# An antibody Fv against a Methylobacter acetyltransferase

The target is a GNAT-family acetyltransferase from Methylobacter, possibly one domain of the full protein.

Target sequence: MMALSIAKAEKQDAEQIAALANAAYRGESSKQGWTTEADLLAGRRTETEEILRLIATDDSMFLLCKDGAELVGSVHLQKQADLVCLGMLAVRPSLQGRGVGKQLLLAAELAAQETWDVGKSVMTRHRMQA

Starting antibody: VH: QVQLQQPGTDLVKPGASVKLSCKASGYSTNEYAIHWVKQRPGQGLEWIGNIIPLIGLVNQNEKFKNKATLTVDKSSSTAYMHLSSLTSEDSAVYYCAIRRDGASYWGQGTTLTVSS VL: DIVMTQSQKFMSTSVGDRVSVTCKASQNIYSSLAWYQQKPGQSPKALIYSATNRQSGVPDRFTGSGSGTDFTLTISDVQSEDLTEYFCEQGSFFPKTFGGGTKLEIK

Here is the predicted structure of the unmutated complex.
Amino acid sequence: MMALSIAKAEKQDAEQIAALANAAYRGESSKQGWTTEADLLAGRRTETEEILRLIATDDSMFLLCKDGAELVGSVHLQKQADLVCLGMLAVRPSLQGRGVGKQLLLAAELAAQETWDVGKSVMTRHRMQA
Amino acid sequence: QVQLQQPGTDLVKPGASVKLSCKASGYSTNEYAIHWVKQRPGQGLEWIGNIIPLIGLVNQNEKFKNKATLTVDKSSSTAYMHLSSLTSEDSAVYYCAIRRDGASYWGQGTTLTVSS
Amino acid sequence: DIVMTQSQKFMSTSVGDRVSVTCKASQNIYSSLAWYQQKPGQSPKALIYSATNRQSGVPDRFTGSGSGTDFTLTISDVQSEDLTEYFCEQGSFFPKTFGGGTKLEIK
Repeated sequence: MMALSIAKAEKQDAEQIAALANAAYRGESSKQGWTTEADLLAGRRTETEEILRLIATDDSMFLLCKDGAELVGSVHLQKQADLVCLGMLAVRPSLQGRGVGKQLLLAAELAAQETWDVGKSVMTRHRMQA
Repeated sequence: QVQLQQPGTDLVKPGASVKLSCKASGYSTNEYAIHWVKQRPGQGLEWIGNIIPLIGLVNQNEKFKNKATLTVDKSSSTAYMHLSSLTSEDSAVYYCAIRRDGASYWGQGTTLTVSS
Repeated sequence: DIVMTQSQKFMSTSVGDRVSVTCKASQNIYSSLAWYQQKPGQSPKALIYSATNRQSGVPDRFTGSGSGTDFTLTISDVQSEDLTEYFCEQGSFFPKTFGGGTKLEIK
């Protein structure tokens, strides 16, 4: 049924990554009360521009999880000195608990080791709405 | 245990293309990167790039961006490097290597000779 | 690109001696340094990863040290089979780069 694959993000993926992050944010916000439409739209535009910058930066990448052509998960890797920090982990709300996030984290560890030769990685999750 | 099998030699003409192979045995290559390294006498060792089969990630030295294409066939545990538009500058020994928990293991290399 | 400098291309030593091969990075590479041995006509053999960690099957006489920009491979009690060439490699920054090599010769 699901044909899950993992890949490194390219610039054309930035808008889908922003949309996925926003969808994950909406899932959490509905548990906590409310979110205005203006807040969501402003957040999406800002995230797309930020994501484009992060994709273009040599010490940064996004890993994507897709089901066929559909983006279902993403995570950001940031090299900082001899460490790699993870952030912006987002999984489509309907697929949370199905192992997508776990697969992304395992792939992130491998990517950090093979890309930046980090002897020991410190993985730090960053929430969009800290 | 871990062994990487590469053809010993290959002789090709200028302008042609070649596809060098690296077959892993002793475990699956799906979860580990395969690195490619060029060695010419007097030029030392040059890292060409790596491919991480599990995530489809290719990290490649910009110097080889238009020269080398890295792929893997997961079903046969074989990595490939396609070299295009061959010139005498491409005559070298080409190694594949894998990394496992920081450590690396090397194939015996393929000696490529580009000659008319 | 990060330049990895092995300032001595040739070093003379004797069996039983202690010898140190140096490698200097053009900028801080933390501990992302590997050492390789290569005998004539053979592929490189990994000795040390992450500056100090000996790969399985490598004799105890090989020791890696250093961090930042200055790294050393020390061979204690040199054996005749150790009289060959050694390379360092950094992996922290793209592209990954190698030193020019140091050959140990009998003297």

The site comprises a helical stretch from L106 to W116, neighboring strands carrying I6, K8, M61, L63 and K79, and loop residues including D59, A81, D82 and D117. Antibody residues are marked HC (heavy chain) or LC (light chain) and numbered sequentially along each chain; unmarked residues are the target's.

All structures and outcomes here are computed, and none has been measured in an experiment. Each mutant is built from, and compared with, the best design so far, called the working design.

## The heavy chain at E114 and D117

What does HC A33K do? Prediction: it is strongly disfavored by the calculation. The alanine rests against E114, and with lysine no reliable pose emerges. A positive charge might suit glutamate, but this spot probably lacks room for a long side chain.

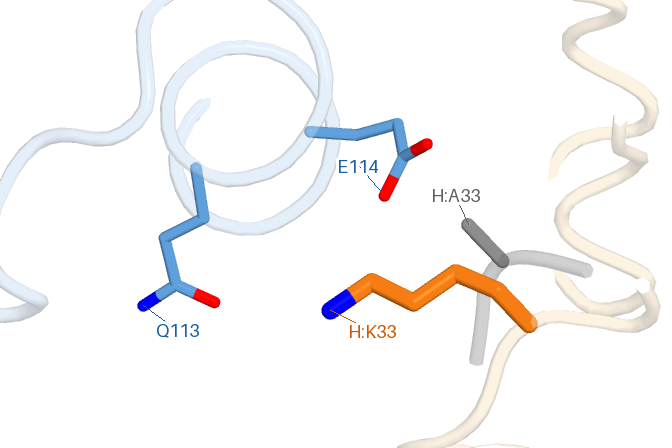
HC A33K near Q113 and E114, with the old side chain gray, the new one orange and target residues blue. In every panel, a dashed line is a polar contact in that particular model; some don't hold up in repeat predictions, and the text doesn't count them.

What about reversing a charge with HC R99E? Prediction: the mutant ranks far lower. The arginine forms a salt bridge with D117, whereas glutamate leaves the binding mode uncertain, plausibly because attraction becomes repulsion.

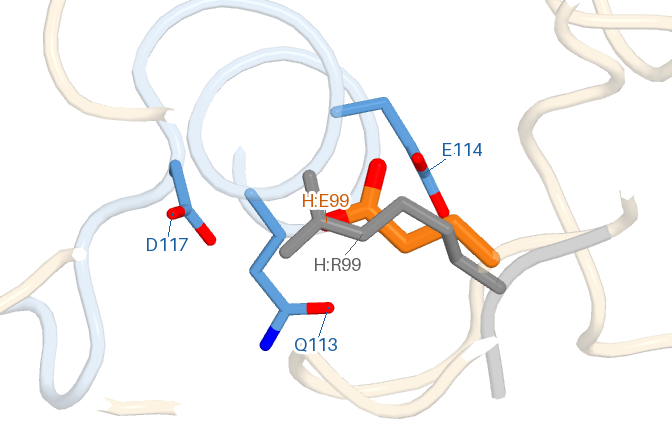
HC R99E laid onto the earlier pose, near Q113, E114 and D117.

How do HC A33M and HC L54F fare together? Prediction: they are very damaging. The original residues touch E114 and L110 respectively, and the mutant has no dependable pose. Crowding at HC 33 would fit the lysine result, though phenylalanine may contribute.

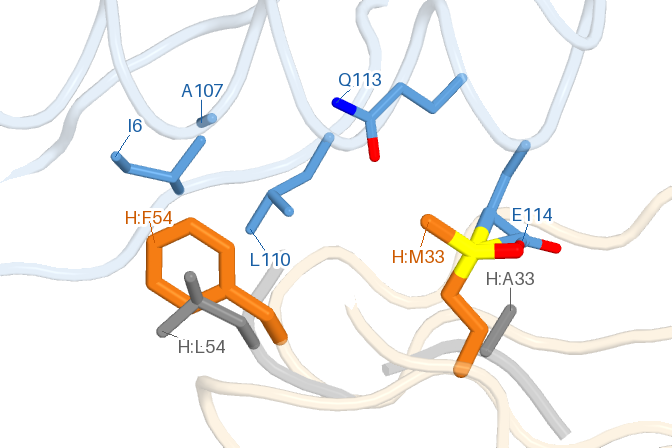
HC A33M and HC L54F with I6, A107, L110 and E114.

## CDR-H2 between helix and strands

Does HC I55V matter? Prediction: it is tolerated, ranking about level. Isoleucine contacts I6, A107 and A111, while valine contacts L63 and A107, apparently a fair exchange within one hydrophobic patch. The starting antibody remains the working design.

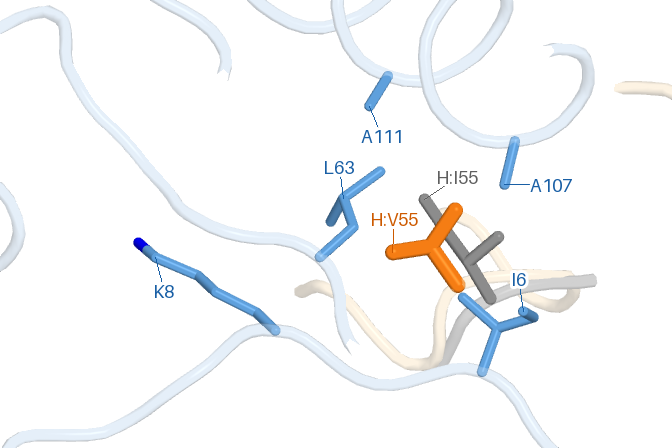
HC I55V among I6, L63, A107 and A111.

What follows from HC A33G with HC N59L? Prediction: the mutant binds more tightly, and both substitutions are kept. Glycine replaces side-chain packing on E114 with a backbone hydrogen bond. Leucine gives up asparagine's hydrogen bond to T115 and settles against K8 and A111.

The pose shifts too. HC L57 gains I6 and A7, HC I55 trades I6 for L110, HC L54 leaves L110, and HC N50 loses its bond to the E114 backbone. A closer overall fit may be responsible, but neither substitution can claim the credit alone.

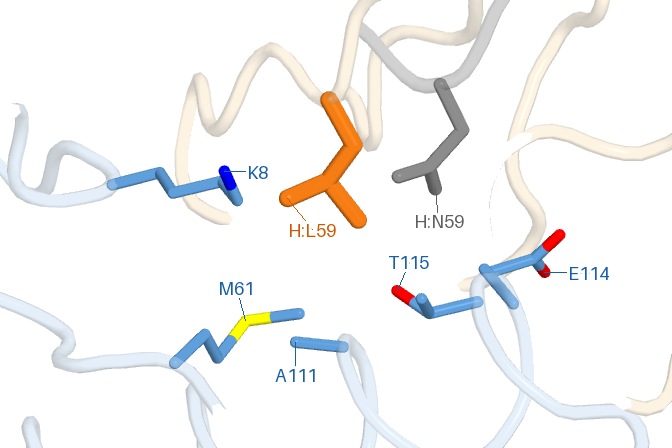
HC N59L with K8, M61, A111 and T115.

## CDR-L3 and CDR-H1 at the charged residues

What does one added hydroxyl, LC F93Y, do? Prediction: it is advantageous, and joins the working design. The ring keeps its contact with D59 and now also meets K79, while LC S92 picks up a hydrogen bond to K79. Tyrosine's polar tip plausibly suits these charged surroundings.

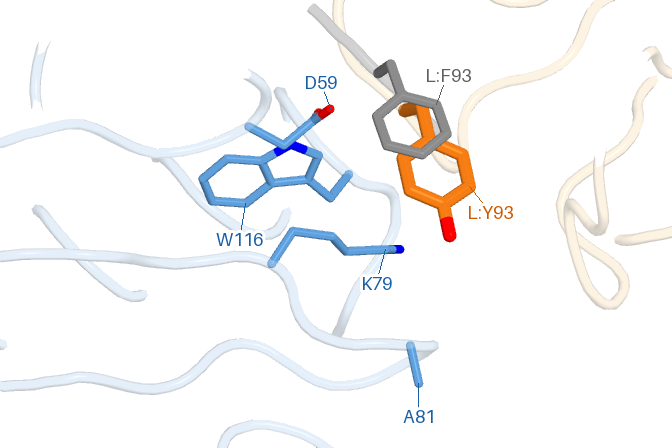
LC F93Y near D59, K79 and A81.

And HC Y32R with HC R100Q? Prediction: the pair is favored by the calculation, so both go forward. Tyrosine only grazes E114, but arginine forms a salt bridge with it. HC 100 has no lasting target contact before or after. The bridge is the likelier explanation, although the substitutions are not tested separately.

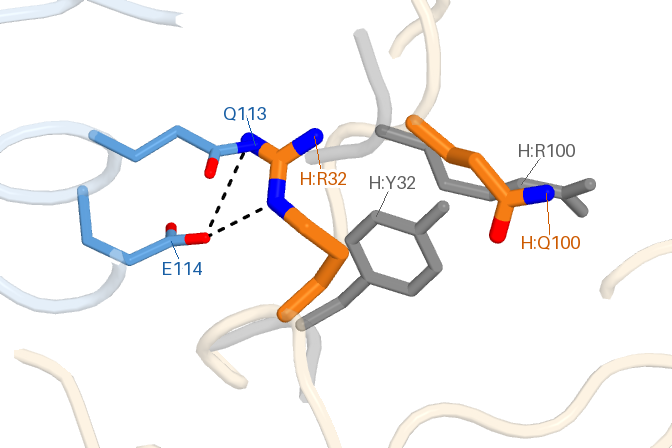
HC Y32R and HC R100Q near Q113 and E114.

## CDR-H2 along the helix, and CDR-L1

How does HC N50P with HC L57F compare? Prediction: it ranks lower. HC 50 hardly reaches E114 in either form. Leucine at HC 57 spans I6, A7, K8, L63 and A111, but phenylalanine retains only the last two, and HC L59 swaps A111 for T115. The flat ring may fit poorly, or proline may strain the backbone.

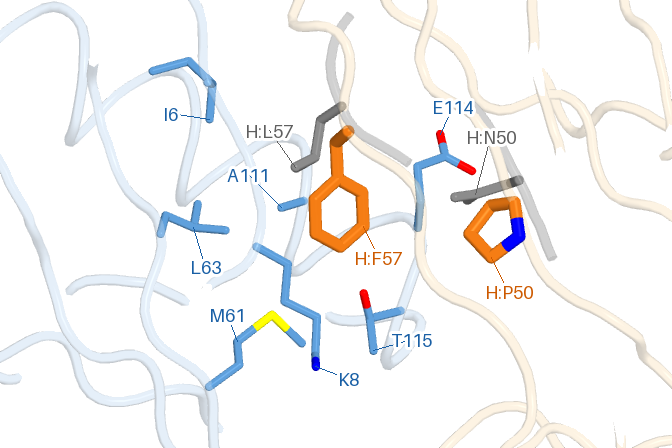
HC L57F and HC N50P with I6, K8, L63, A111 and E114.

What happens with HC N50H and HC I52Y? Prediction: the mutant binds much more weakly. Histidine now presses on E114, and tyrosine keeps isoleucine's partners, L110 and E114. Elsewhere HC L59 loses A111, and the backbone hydrogen bonds from LC S92 to K79 and LC F94 to D59 disappear. The added bulk may unseat both chains.

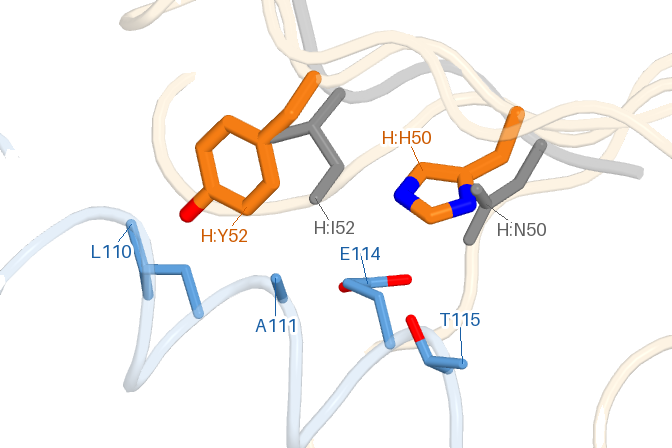
HC I52Y and HC N50H beside L110, A111, E114 and T115.

What of HC I55Y with HC G56V? Prediction: the ranking is essentially unchanged, and the pair is not adopted. Tyrosine preserves packing on I6, A107 and L110, adds L106 and hydrogen-bonds to Q103. Valine loses glycine's faint contact with I6. Extra contacts need not bring a gain, though the two effects could be cancelling.

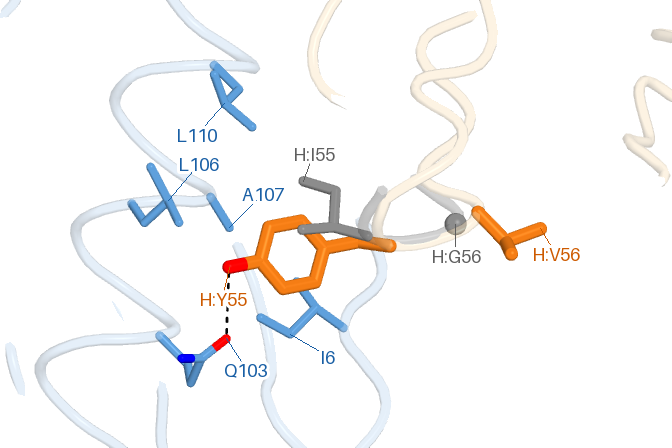
HC I55Y and HC G56V with I6, Q103, L106, A107 and L110.

Where do HC I52L and LC Y30L leave the design? Prediction: they are disfavored. HC 52 still touches L110 and E114, while LC 30 keeps D82 but loses A81. Leucine may cover that loop less well than tyrosine, though altered branching at HC 52 could also matter.

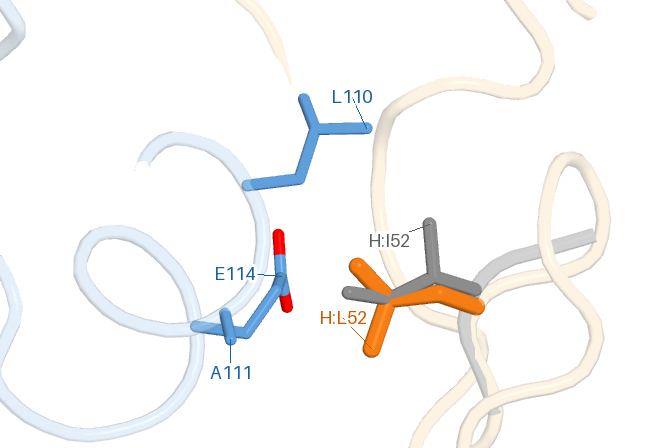
HC I52L against L110, A111 and E114.

## Charge pairs at E114, D117 and K79

What is the effect of HC R32Y with HC R99Q? Prediction: it is severely damaging. The restored tyrosine merely brushes E114, and glutamine offers D117 a hydrogen bond, so two salt bridges vanish. The pose moves, costing contacts with M61, D82 and K79. Neutral groups seem to be poor replacements opposite these acids.

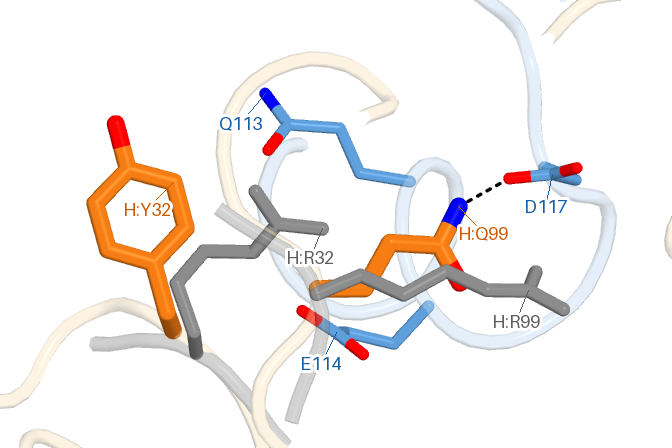
HC R99Q and HC R32Y near Q113, E114 and D117.

How about HC E31F with LC S92D? Prediction: the mutant ranks much lower. HC 31 lies against L110 either way. Aspartate replaces serine's two hydrogen bonds to K79 with packing and a salt bridge. LC G91 and LC K96 gain bonds to the backbone of D117 and T115, but LC Y30 loses D82, LC Y93 loses K79, and LC F94 loses its bond to D59. Disruption of this network may outweigh the new charge pair, although phenylalanine's share is unknown.

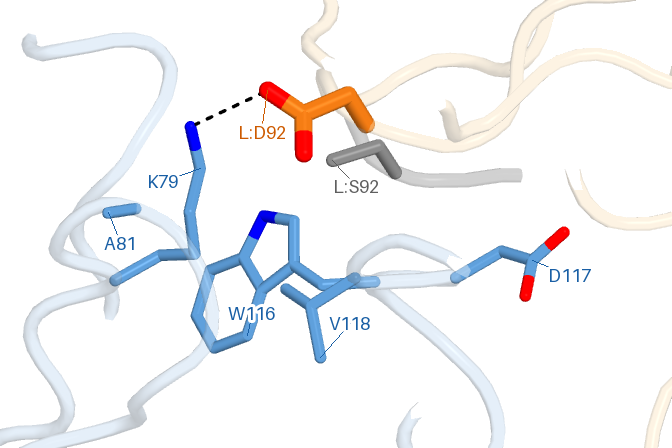
LC S92D with K79, A81 and D117.

## The strand surface and the A81 loop

What does HC L57H do by itself? Prediction: binding is far weaker. Of leucine's partners, histidine keeps only K8. Nearby HC L59 loses K8, M61 and A111 while gaining T115. A polar ring appears unable to fill this largely hydrophobic surface or support its neighbor.

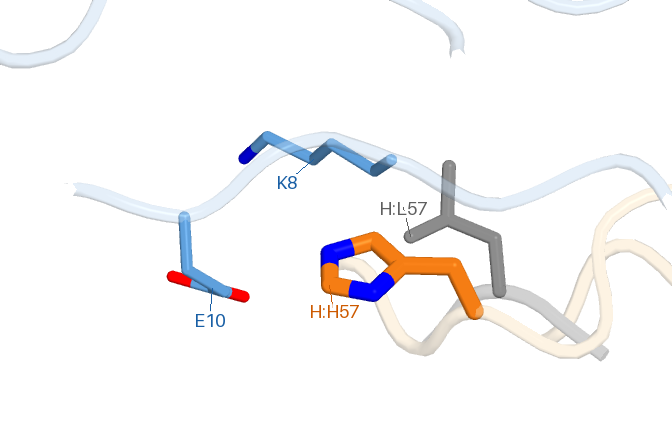
HC L57H near K8 and E10, with the old binder laid onto the new pose.

How do HC G56N and LC Y30H perform? Prediction: the calculation disfavors them. HC 56 still only skims I6, while histidine holds A81 and loses D82. HC L59 leaves M61, and the LC backbone bonds to K79 and D59 go. Like leucine, histidine may be too short to span the loop, but asparagine could contribute too.

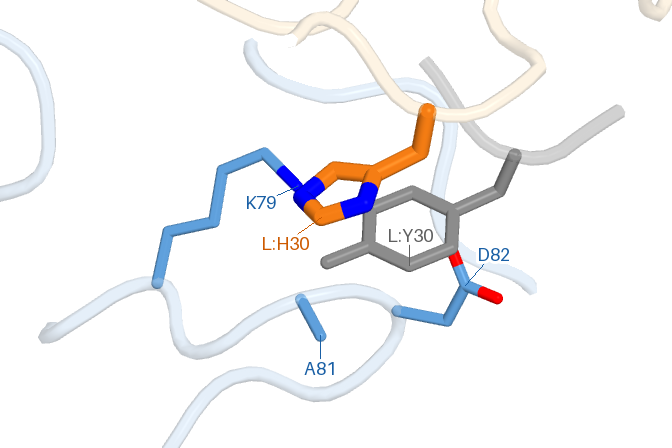
LC Y30H beside K79, A81 and D82.

What comes of HC I55M with HC L57Y? Prediction: the mutant ranks far lower. Methionine retains I6, A107 and L110. Tyrosine hydrogen-bonds to T115 but gives up I6 and A7. HC L59 exchanges M61 and A111 for T115, and HC R32 loses its bridge to E114. The resemblance to the other rings tried at HC 57 points toward tyrosine, without proving it.

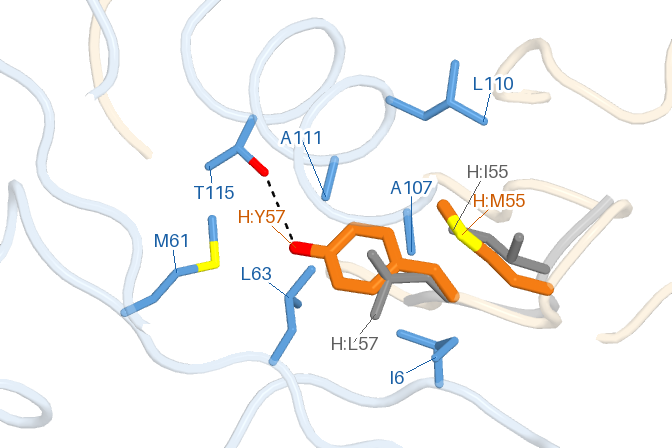
HC L57Y and HC I55M with I6, L63, A107, A111 and T115.

## The interface as a whole

The best design carries HC Y32R, HC A33G, HC N59L, HC R100Q and LC F93Y. It is predicted to bind far more tightly than the starting antibody, with a confidently modelled interface.

Its sequence: VH: QVQLQQPGTDLVKPGASVKLSCKASGYSTNERGIHWVKQRPGQGLEWIGNIIPLIGLVLQNEKFKNKATLTVDKSSSTAYMHLSSLTSEDSAVYYCAIRQDGASYWGQGTTLTVSS VL: DIVMTQSQKFMSTSVGDRVSVTCKASQNIYSSLAWYQQKPGQSPKALIYSATNRQSGVPDRFTGSGSGTDFTLTISDVQSEDLTEYFCEQGSYFPKTFGGGTKLEIK

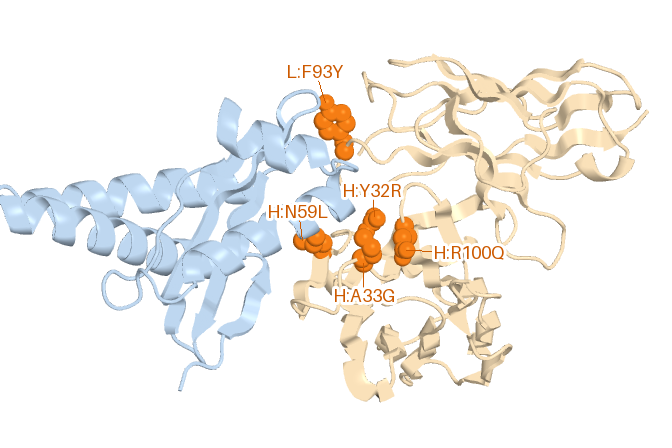
The final complex, with the target pale blue, the binder pale orange and side chains that differ from the start as orange spheres.

At the acidic end of the helix, the predictions favor arginines at HC 32 and HC 99, facing E114 and D117, and a very small residue at HC 33. HC H35 and LC K96 add further polar contacts there.

Across the helix and strands, they favor branched aliphatic side chains, notably HC I52, HC L59 and HC L57, which reaches from I6 to A111. HC 55 is more permissive. On the light chain, the favored design has tyrosines at LC 30 and LC 93, with LC S92 hydrogen-bonding to K79.

The predictions argue against bulk at HC 33, an acid at HC 99 and rings at HC 57. Mutants that enlarge HC 50 and HC 52 together, or shorten LC 30, also rank lower. A new contact is worth judging by what its neighbors lose.